# Side-chain changes in a minibinder against an oyster C-type lectin domain

A methionine in a surface loop, met by side chains from several binder helices, is the most distinctive residue of this site on a C-type lectin domain-containing protein from Ostreidae. The binder is a helical miniprotein of 87 residues. Every structure and outcome below reflects how a prediction model sees the interface, and none is a laboratory measurement.

Target sequence: MACQQLLIFICLTGTVQLCCPDGWRKGKNSCYYIGTSLKTWVEASGICQAFHSELVVINDAEENFLLKKIITNIKGAFSTNFWMDGSDQITEGLWVWASTMETIRYTNWEQGEPNNYIGIAEDCLELYLSNFKWNDIRCTHANHFICEKELTTQDQVGELVGKR

Starting binder: DEAERLMRRVLDLIREAGAPVSEEEYREIVRAIKERDYVAVVRLMTENGLIIALLAHREALYAFLKAMGGRRQLSRAVIEYSALRKQ

Backbone model:
Amino acid sequence: MACQQLLIFICLTGTVQLCCPDGWRKGKNSCYYIGTSLKTWVEASGICQAFHSELVVINDAEENFLLKKIITNIKGAFSTNFWMDGSDQITEGLWVWASTMETIRYTNWEQGEPNNYIGIAEDCLELYLSNFKWNDIRCTHANHFICEKELTTQDQVGELVGKR
Amino acid sequence: DEAERLMRRVLDLIREAGAPVSEEEYREIVRAIKERDYVAVVRLMTENGLIIALLAHREALYAFLKAMGGRRQLSRAVIEYSALRKQ
């Protein structure tokens, strides 16, 4: 569907078609970027911010399963686990999504995790490549990462201008 | 006021490191800590996108923890803030 035709369709039907930028994977309510370079948690967070996004926040089992499907369909691209937005760096022992400072309610911890060394660990949340369960690890470890941002209406006018 | 002094240092450090802290944001956060409104400090730091910059700057993070009255006080403010967002 051409960008001009999409704009006419929206005006006639009142239906908004939500899209993700090129290179991003579409989810139910979000776009995901799978970063293959190995970064510390802070470095990965900075990259996501440069993309006007944050490290991934997984709010329920459906989202966790969706990310499993997305990542396993990109076989052979990954050598380690993936940074998520979760951390207990500010609030020792209290896990929050760092971008929103919301306490984490849904969890998918690997058996025996998190390993709560009170007063010792400044840890960050990683998604296991092997089984897509969660683990806490030192924030200075180097991992792949996942950025997330909300689905938004693409600039359909910008695409039409770009044809010229 | 030690908390105010520490919070100004936090904001100065992250601004020097590249965080876009506007003058209005600076004043609002300083006002909140002067009033010991820890929930407002958490909200303002979060909504203005300053938490990641804070976590990236070790000296600023330690000053922030001290300004907020330690990790237990900060945890209470975060829990309260998180509960308010759910409403």

At the start, target Met101 touches binder Thr46, Ile51, Val78 and Tyr81. Binder helix 4 rests against target Trp41, while helix 6 runs from the target loop around Ile90 to the stretch from Glu102 to Arg105. Each variant is made from, and compared with, the best design so far, called the incumbent.

## 1. K86R

K86R, at the end of binder helix 6, is predicted to strengthen binding. Lysine lies against target Arg105 despite their like charges. Arginine keeps that contact and adds hydrogen bonds to target Thr103, including its backbone, while binder Arg85 gains contact with target Thr100. The guanidinium group's extra donors probably account for the gain, and the mutation is carried forward.

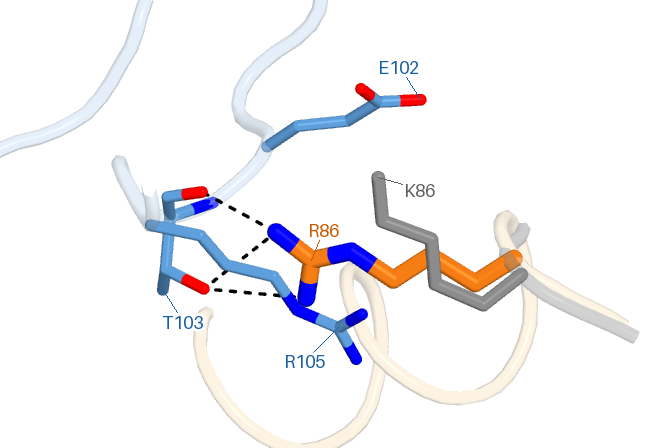
K86R is shown with the old side chain in gray, the new one in orange, and target Glu102, Thr103 and Arg105 in blue. In every panel, a dashed line is a polar contact in that particular model; the discussion ignores those that don't recur across predictions.

## 2. L74K and R86H

With L74K and R86H together in helix 6, predicted affinity decreases sharply. In the incumbent, Leu74 rests on target Ile90 and Arg86 bonds to target Thr103. The variant cannot be placed reliably, so its contacts are unknown. A charge beside nonpolar Ile90 or the shorter reach of histidine could each be responsible. Neither mutation is kept.

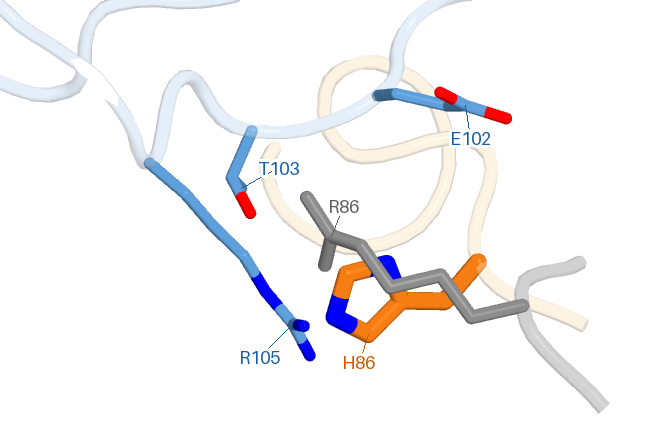
R86H is shown near target Glu102, Thr103 and Arg105, with the variant laid onto the earlier design's pose.

## 3. R86Y

R86Y alone is expected to reduce affinity greatly. Arginine's contacts with target Thr103 and Arg105 give way to a complex with no dependable arrangement. A plausible reading is that a rigid aromatic ring cannot follow this loop as the long, flexible arginine and lysine do. The binder retains Arg86.

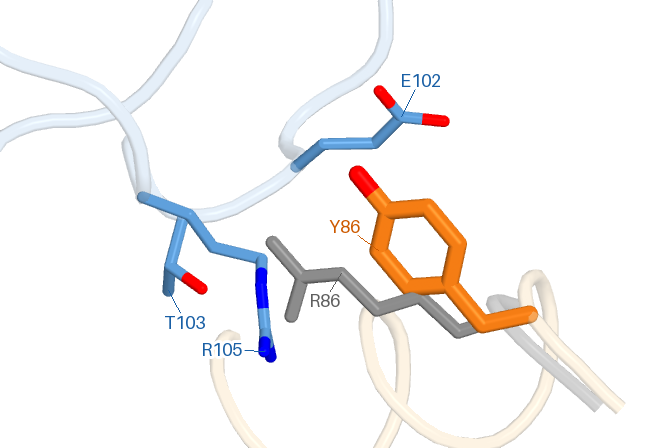
R86Y appears beside target Glu102, Thr103 and Arg105.

## 4. R85K

The neighboring helix 6 mutation R85K leaves predicted affinity about the same. Arginine touches target Thr100 and forms a salt bridge with target Glu102. Lysine preserves the charge and the bridge but gives up Thr100, suggesting that this contact adds little. The incumbent stands.

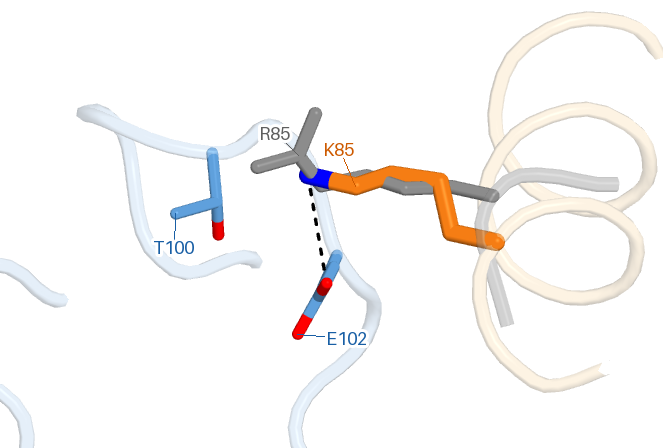
R85K is drawn with target Thr100 and Glu102.

## 5. R71K

Predicted affinity increases with R71K, near the beginning of helix 6. Arginine bonds to the backbone of target Gln89 and touches Glu92. Lysine bonds instead to the backbone of target Glu92 and lies against Thr91 and Glu92, and binder Ser75 gains a hydrogen bond to Thr91. The smaller cation may let the helix settle better against this loop. This variant becomes the incumbent.

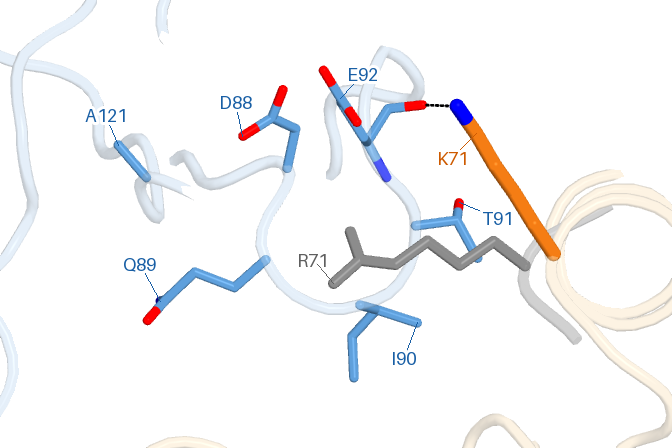
R71K is shown among target Asp88, Gln89, Ile90, Thr91, Glu92 and Ala121.

## 6. L55Q and R85K

Combining L55Q in helix 4 with R85K in helix 6 is predicted to weaken binding severely. Binder Leu55 sits against target Trp41, Gln89 and Ile90, whereas the variant has no reliable placement. Because R85K alone makes little difference in variant 4, L55Q is the likelier cause: a polar amide is a poor substitute for leucine between an indole ring and an aliphatic side chain. Both mutations are dropped.

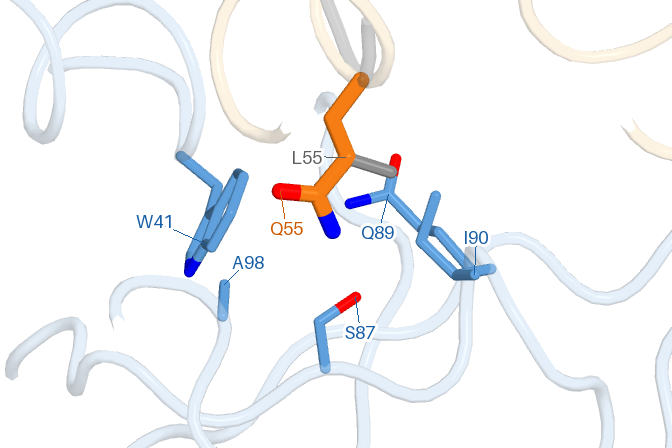
L55Q is drawn with target Trp41, Ser87, Gln89, Ile90 and Ala98.

## 7. Y62Q and L65K

The helix 5 pair Y62Q and L65K is expected to enhance affinity. Neither original residue touches the target consistently, nor does the new Gln62. Binder Lys65, however, lies along target Ile90, bonds to the backbone of Gln89 and forms a salt bridge with Glu122. Lysine suits such a mixed surface, offering a nonpolar stem and a charged tip. These contacts suggest an explanation, but neither mutation is tested alone, so the gain belongs to the pair. Both are carried forward.

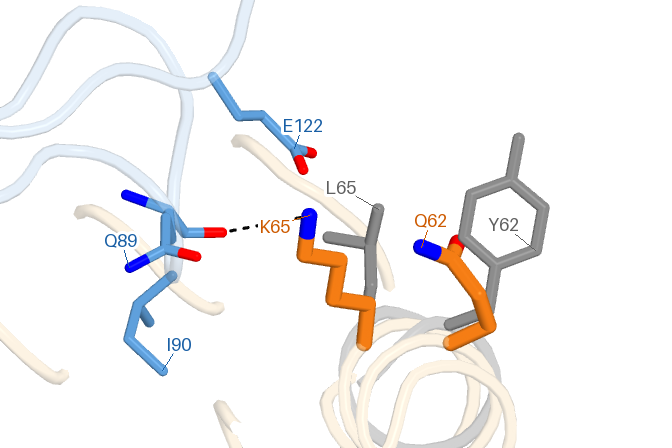
L65K and Y62Q are shown with target Gln89, Ile90 and Glu122.

## 8. V42L and A56V

Predicted affinity is lower with V42L in helix 3 and A56V in helix 4. Binder Val42 rests on target Met101, which leucine only grazes. Binder position 56 touches the target's own Val42 as either alanine or valine. Both side chains grow without gaining a partner, and either poorer packing at Met101 or crowding at position 56 could explain the loss. The incumbent is unchanged.

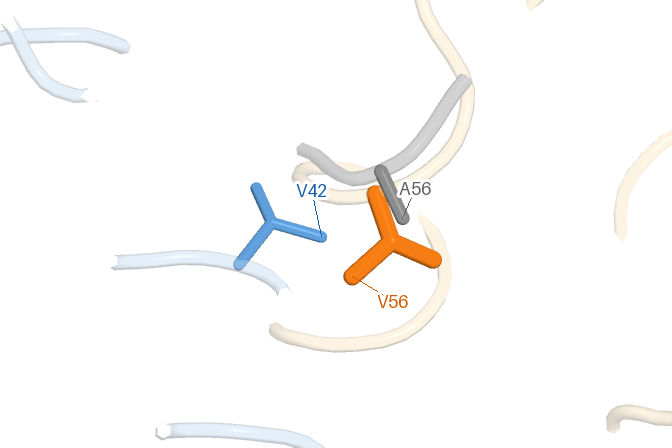
A56V appears next to target Val42.

## 9. L55V and S82Y

Together, L55V in helix 4 and S82Y in helix 6 are expected to reduce affinity substantially. Valine keeps leucine's target partners, Trp41, Gln89 and Ile90. Tyrosine trades serine's hydrogen bonds with target Thr103 for one with Arg105. Binder Arg86 also loses its bonds to Thr103, and binder Ser75 its bond to target Thr91.

New contacts, from binder Leu61 to target Gln89 and Ile90 and from binder Arg85 to the backbone of target Thr100, apparently do not compensate. Disruption at Thr103 is a plausible cause, although the shorter valine may contribute. Neither mutation is retained.

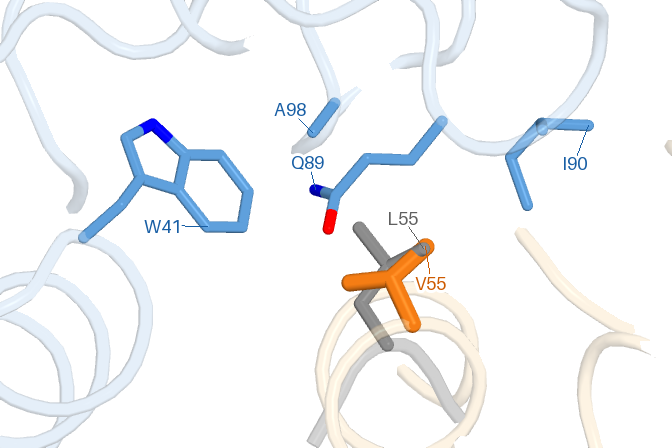
L55V is shown with target Trp41, Gln89, Ile90 and Ala98.

## 10. R8K and S75A

R8K in helix 1 and S75A in helix 6 have little net effect on predicted affinity. Binder position 8 makes no consistent contact in either form. Ala75 still touches target Thr91 but cannot make serine's hydrogen bond, and binder Leu74 loses contact with Thr91. That bond therefore seems dispensable, perhaps because water can satisfy the same groups. The incumbent stays.

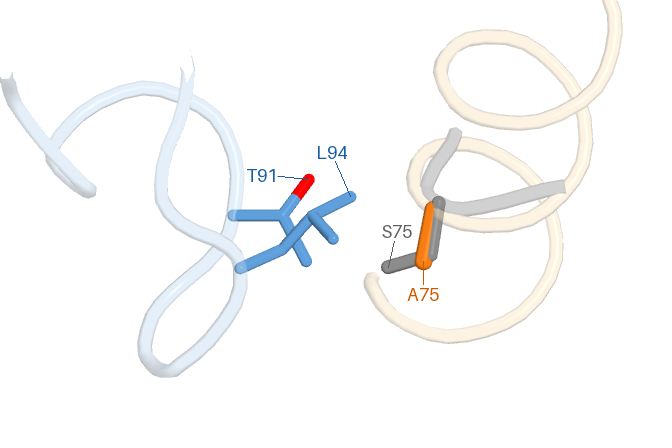
S75A is drawn beside target Thr91 and Leu94.

## 11. Y81F

With Y81F in helix 6, predicted affinity is essentially unchanged. Tyrosine and phenylalanine both lie against target Met101. Aromatic rings pack well with methionine's polarizable sulfur, so the ring appears to supply the contact with little help from the hydroxyl. The binder keeps Tyr81.

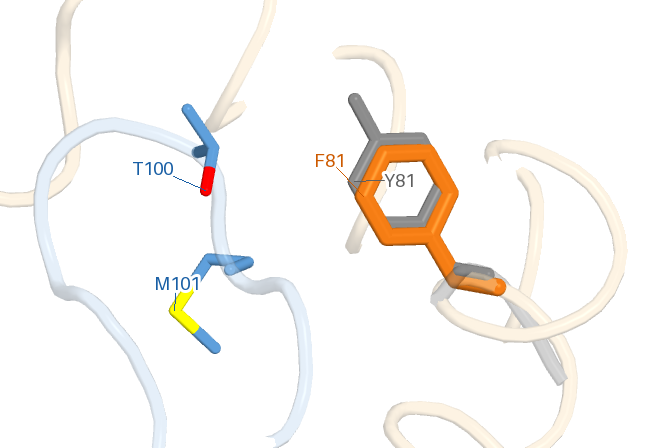
Y81F appears with target Thr100 and Met101.

## 12. L61F

L61F in helix 5 is predicted to weaken binding. Leucine only brushes target Gln89 and Ile90, and phenylalanine packs against both. However, binder Lys65 loses its backbone bond to Gln89 and its contact with Ile90, and binder Ser75 loses its bond to target Thr91. The ring seems to compete for surface that lysine uses better. The mutation is discarded.

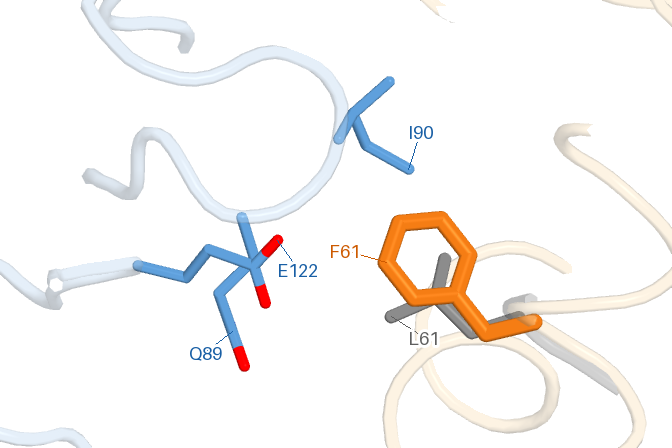
L61F is shown near target Gln89, Ile90 and Glu122.

## 13. S82Q

Predicted affinity decreases steeply with the single helix 6 mutation S82Q. Serine hydrogen-bonds to target Thr103, whereas glutamine turns to the backbone of Met101. Binder Arg86 also loses its Thr103 bonds and binder Ile79 leaves target Leu94, although binder Arg85 gains a bond to the backbone of target Thr100. Polarity alone appears insufficient here: serine's small size probably lets the helix come close enough for both positions 82 and 86 to engage Thr103. The binder retains Ser82.

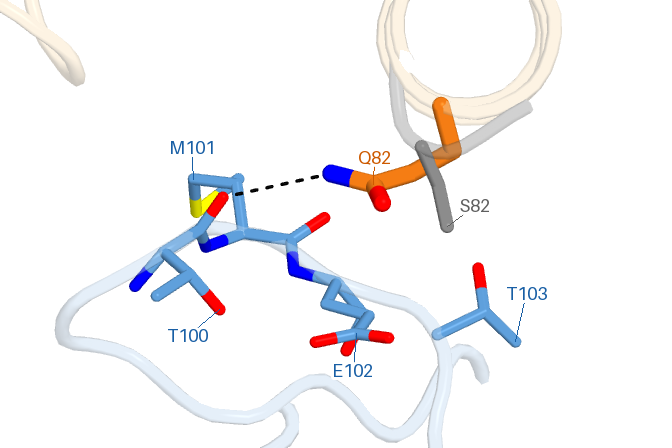
S82Q is drawn with target Thr100, Met101, Glu102 and Thr103.

## 14. T46I

T46I in helix 3 is expected to reduce affinity. Threonine touches target Thr100 and Met101, but isoleucine touches only Met101. Added hydrophobic bulk does not automatically help beside a methionine, and the smaller, partly polar threonine may fit this loop edge better. The incumbent remains.

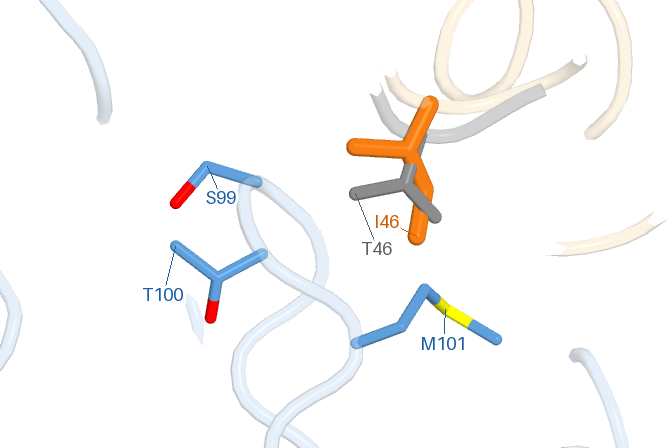
T46I appears beside target Ser99, Thr100 and Met101.

## 15. R85A

Predicted affinity holds roughly steady with R85A in helix 6. Alanine gives up the contact with target Thr100 and the salt bridge with Glu102, which it scarcely reaches, while binder Arg86 gains contact with Glu102. The bridge seems to contribute little, as is common for solvent-exposed ion pairs, or Arg86 may partly compensate. The mutation is not adopted.

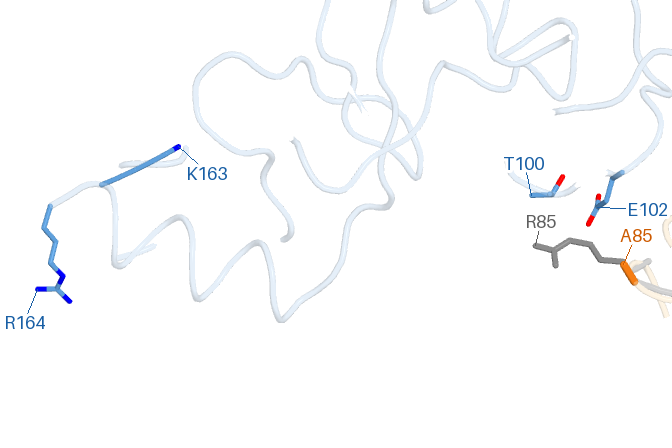
R85A is shown with target Thr100, Glu102, Lys163 and Arg164.

## 16. S82Y and R86D

Pairing S82Y with R86D in helix 6 is predicted to weaken binding greatly. Both new residues engage target Arg105, tyrosine through a hydrogen bond and aspartate through a salt bridge, and both positions lose their bonds to target Thr103. Binder Ser75 loses its bond to target Thr91, and binder Arg85 exchanges its packing for a bond to the backbone of target Thr100. Complementing the charge of Arg105 apparently cannot make up for leaving Thr103, though each mutation's share is unknown. Neither is kept.

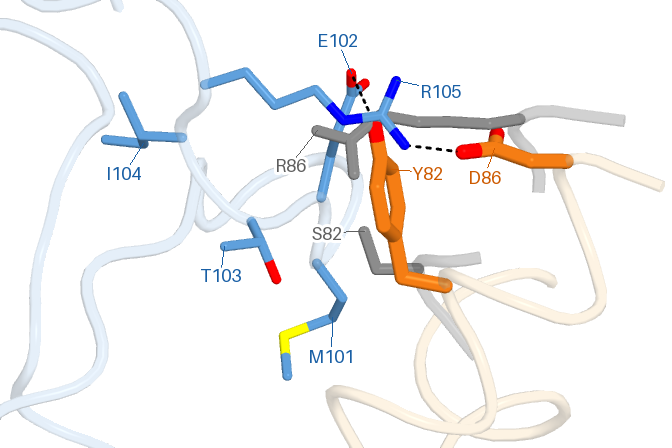
S82Y and R86D are drawn with target Met101, Glu102, Thr103, Ile104 and Arg105.

## 17. V42R and S82Y

Predicted affinity is far lower with V42R in helix 3 and S82Y in helix 6. The incumbent's Val42 touches target Met101 and its Ser82 bonds to target Thr103, but the variant yields no trustworthy pose for comparison. The outcome matches the other enlargements of position 82, although a bulky, charged residue beside Met101 could also be costly. Both mutations are set aside.

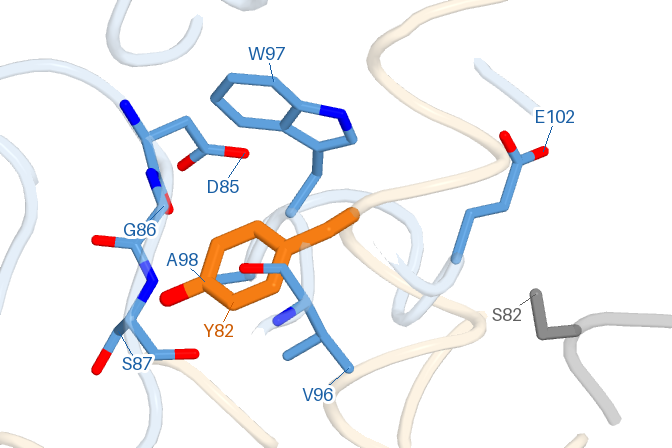
S82Y is shown with target Asp85, Gly86, Ser87, Val96, Trp97, Ala98 and Glu102, with the variant laid onto the earlier design's pose.

## The best design and what the predictions favor

Variant 7 is the best overall. It carries Y62Q, L65K, R71K and K86R, its interface is confidently modelled, and its predicted affinity is far higher than that of the start.

Final binder: DEAERLMRRVLDLIREAGAPVSEEEYREIVRAIKERDYVAVVRLMTENGLIIALLAHREALQAFKKAMGGKRQLSRAVIEYSALRRQ

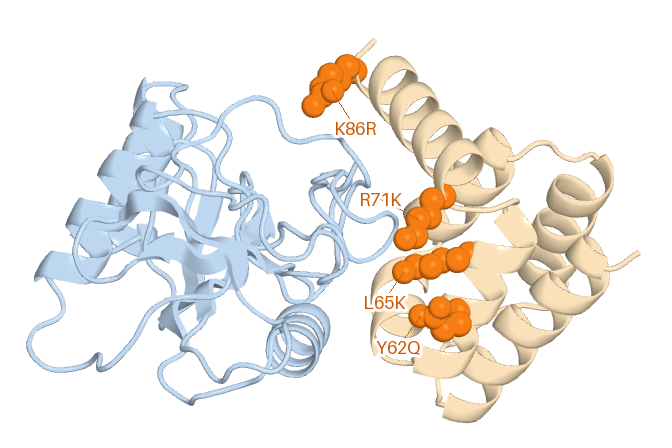
The final complex is shown with the target in pale blue, the binder in pale orange, and side chains that differ from the start as orange spheres.

The predictions favor a binder that hydrogen-bonds to target Thr103, using a small serine at position 82 and a long arginine at 86. They also favor closely fitted, mostly nonpolar packing. Binder Val42, Thr46, Ile51, Val78 and either aromatic ring tried at 81 surround target Met101, while binder Ile52, Leu55 and Leu74 cover the target surface from Trp41 to Ile90. Several of these roles rest on modelled contacts alone.

Near target Gln89 and Glu122, the preferred design has lysine at 65, tested only alongside glutamine at 62. Lysine is also favored over arginine at 71, although it keeps no steady target contact in the final complex. Binder positions 75 and 85 appear tolerant, even of alanine.

The predictions disfavor larger residues at binder position 82, tyrosine at 86, extra bulk at 46 or 61, and probably a polar residue at 55. Above all, they argue against gaining new contacts at the expense of the hydrogen bonds to target Thr103.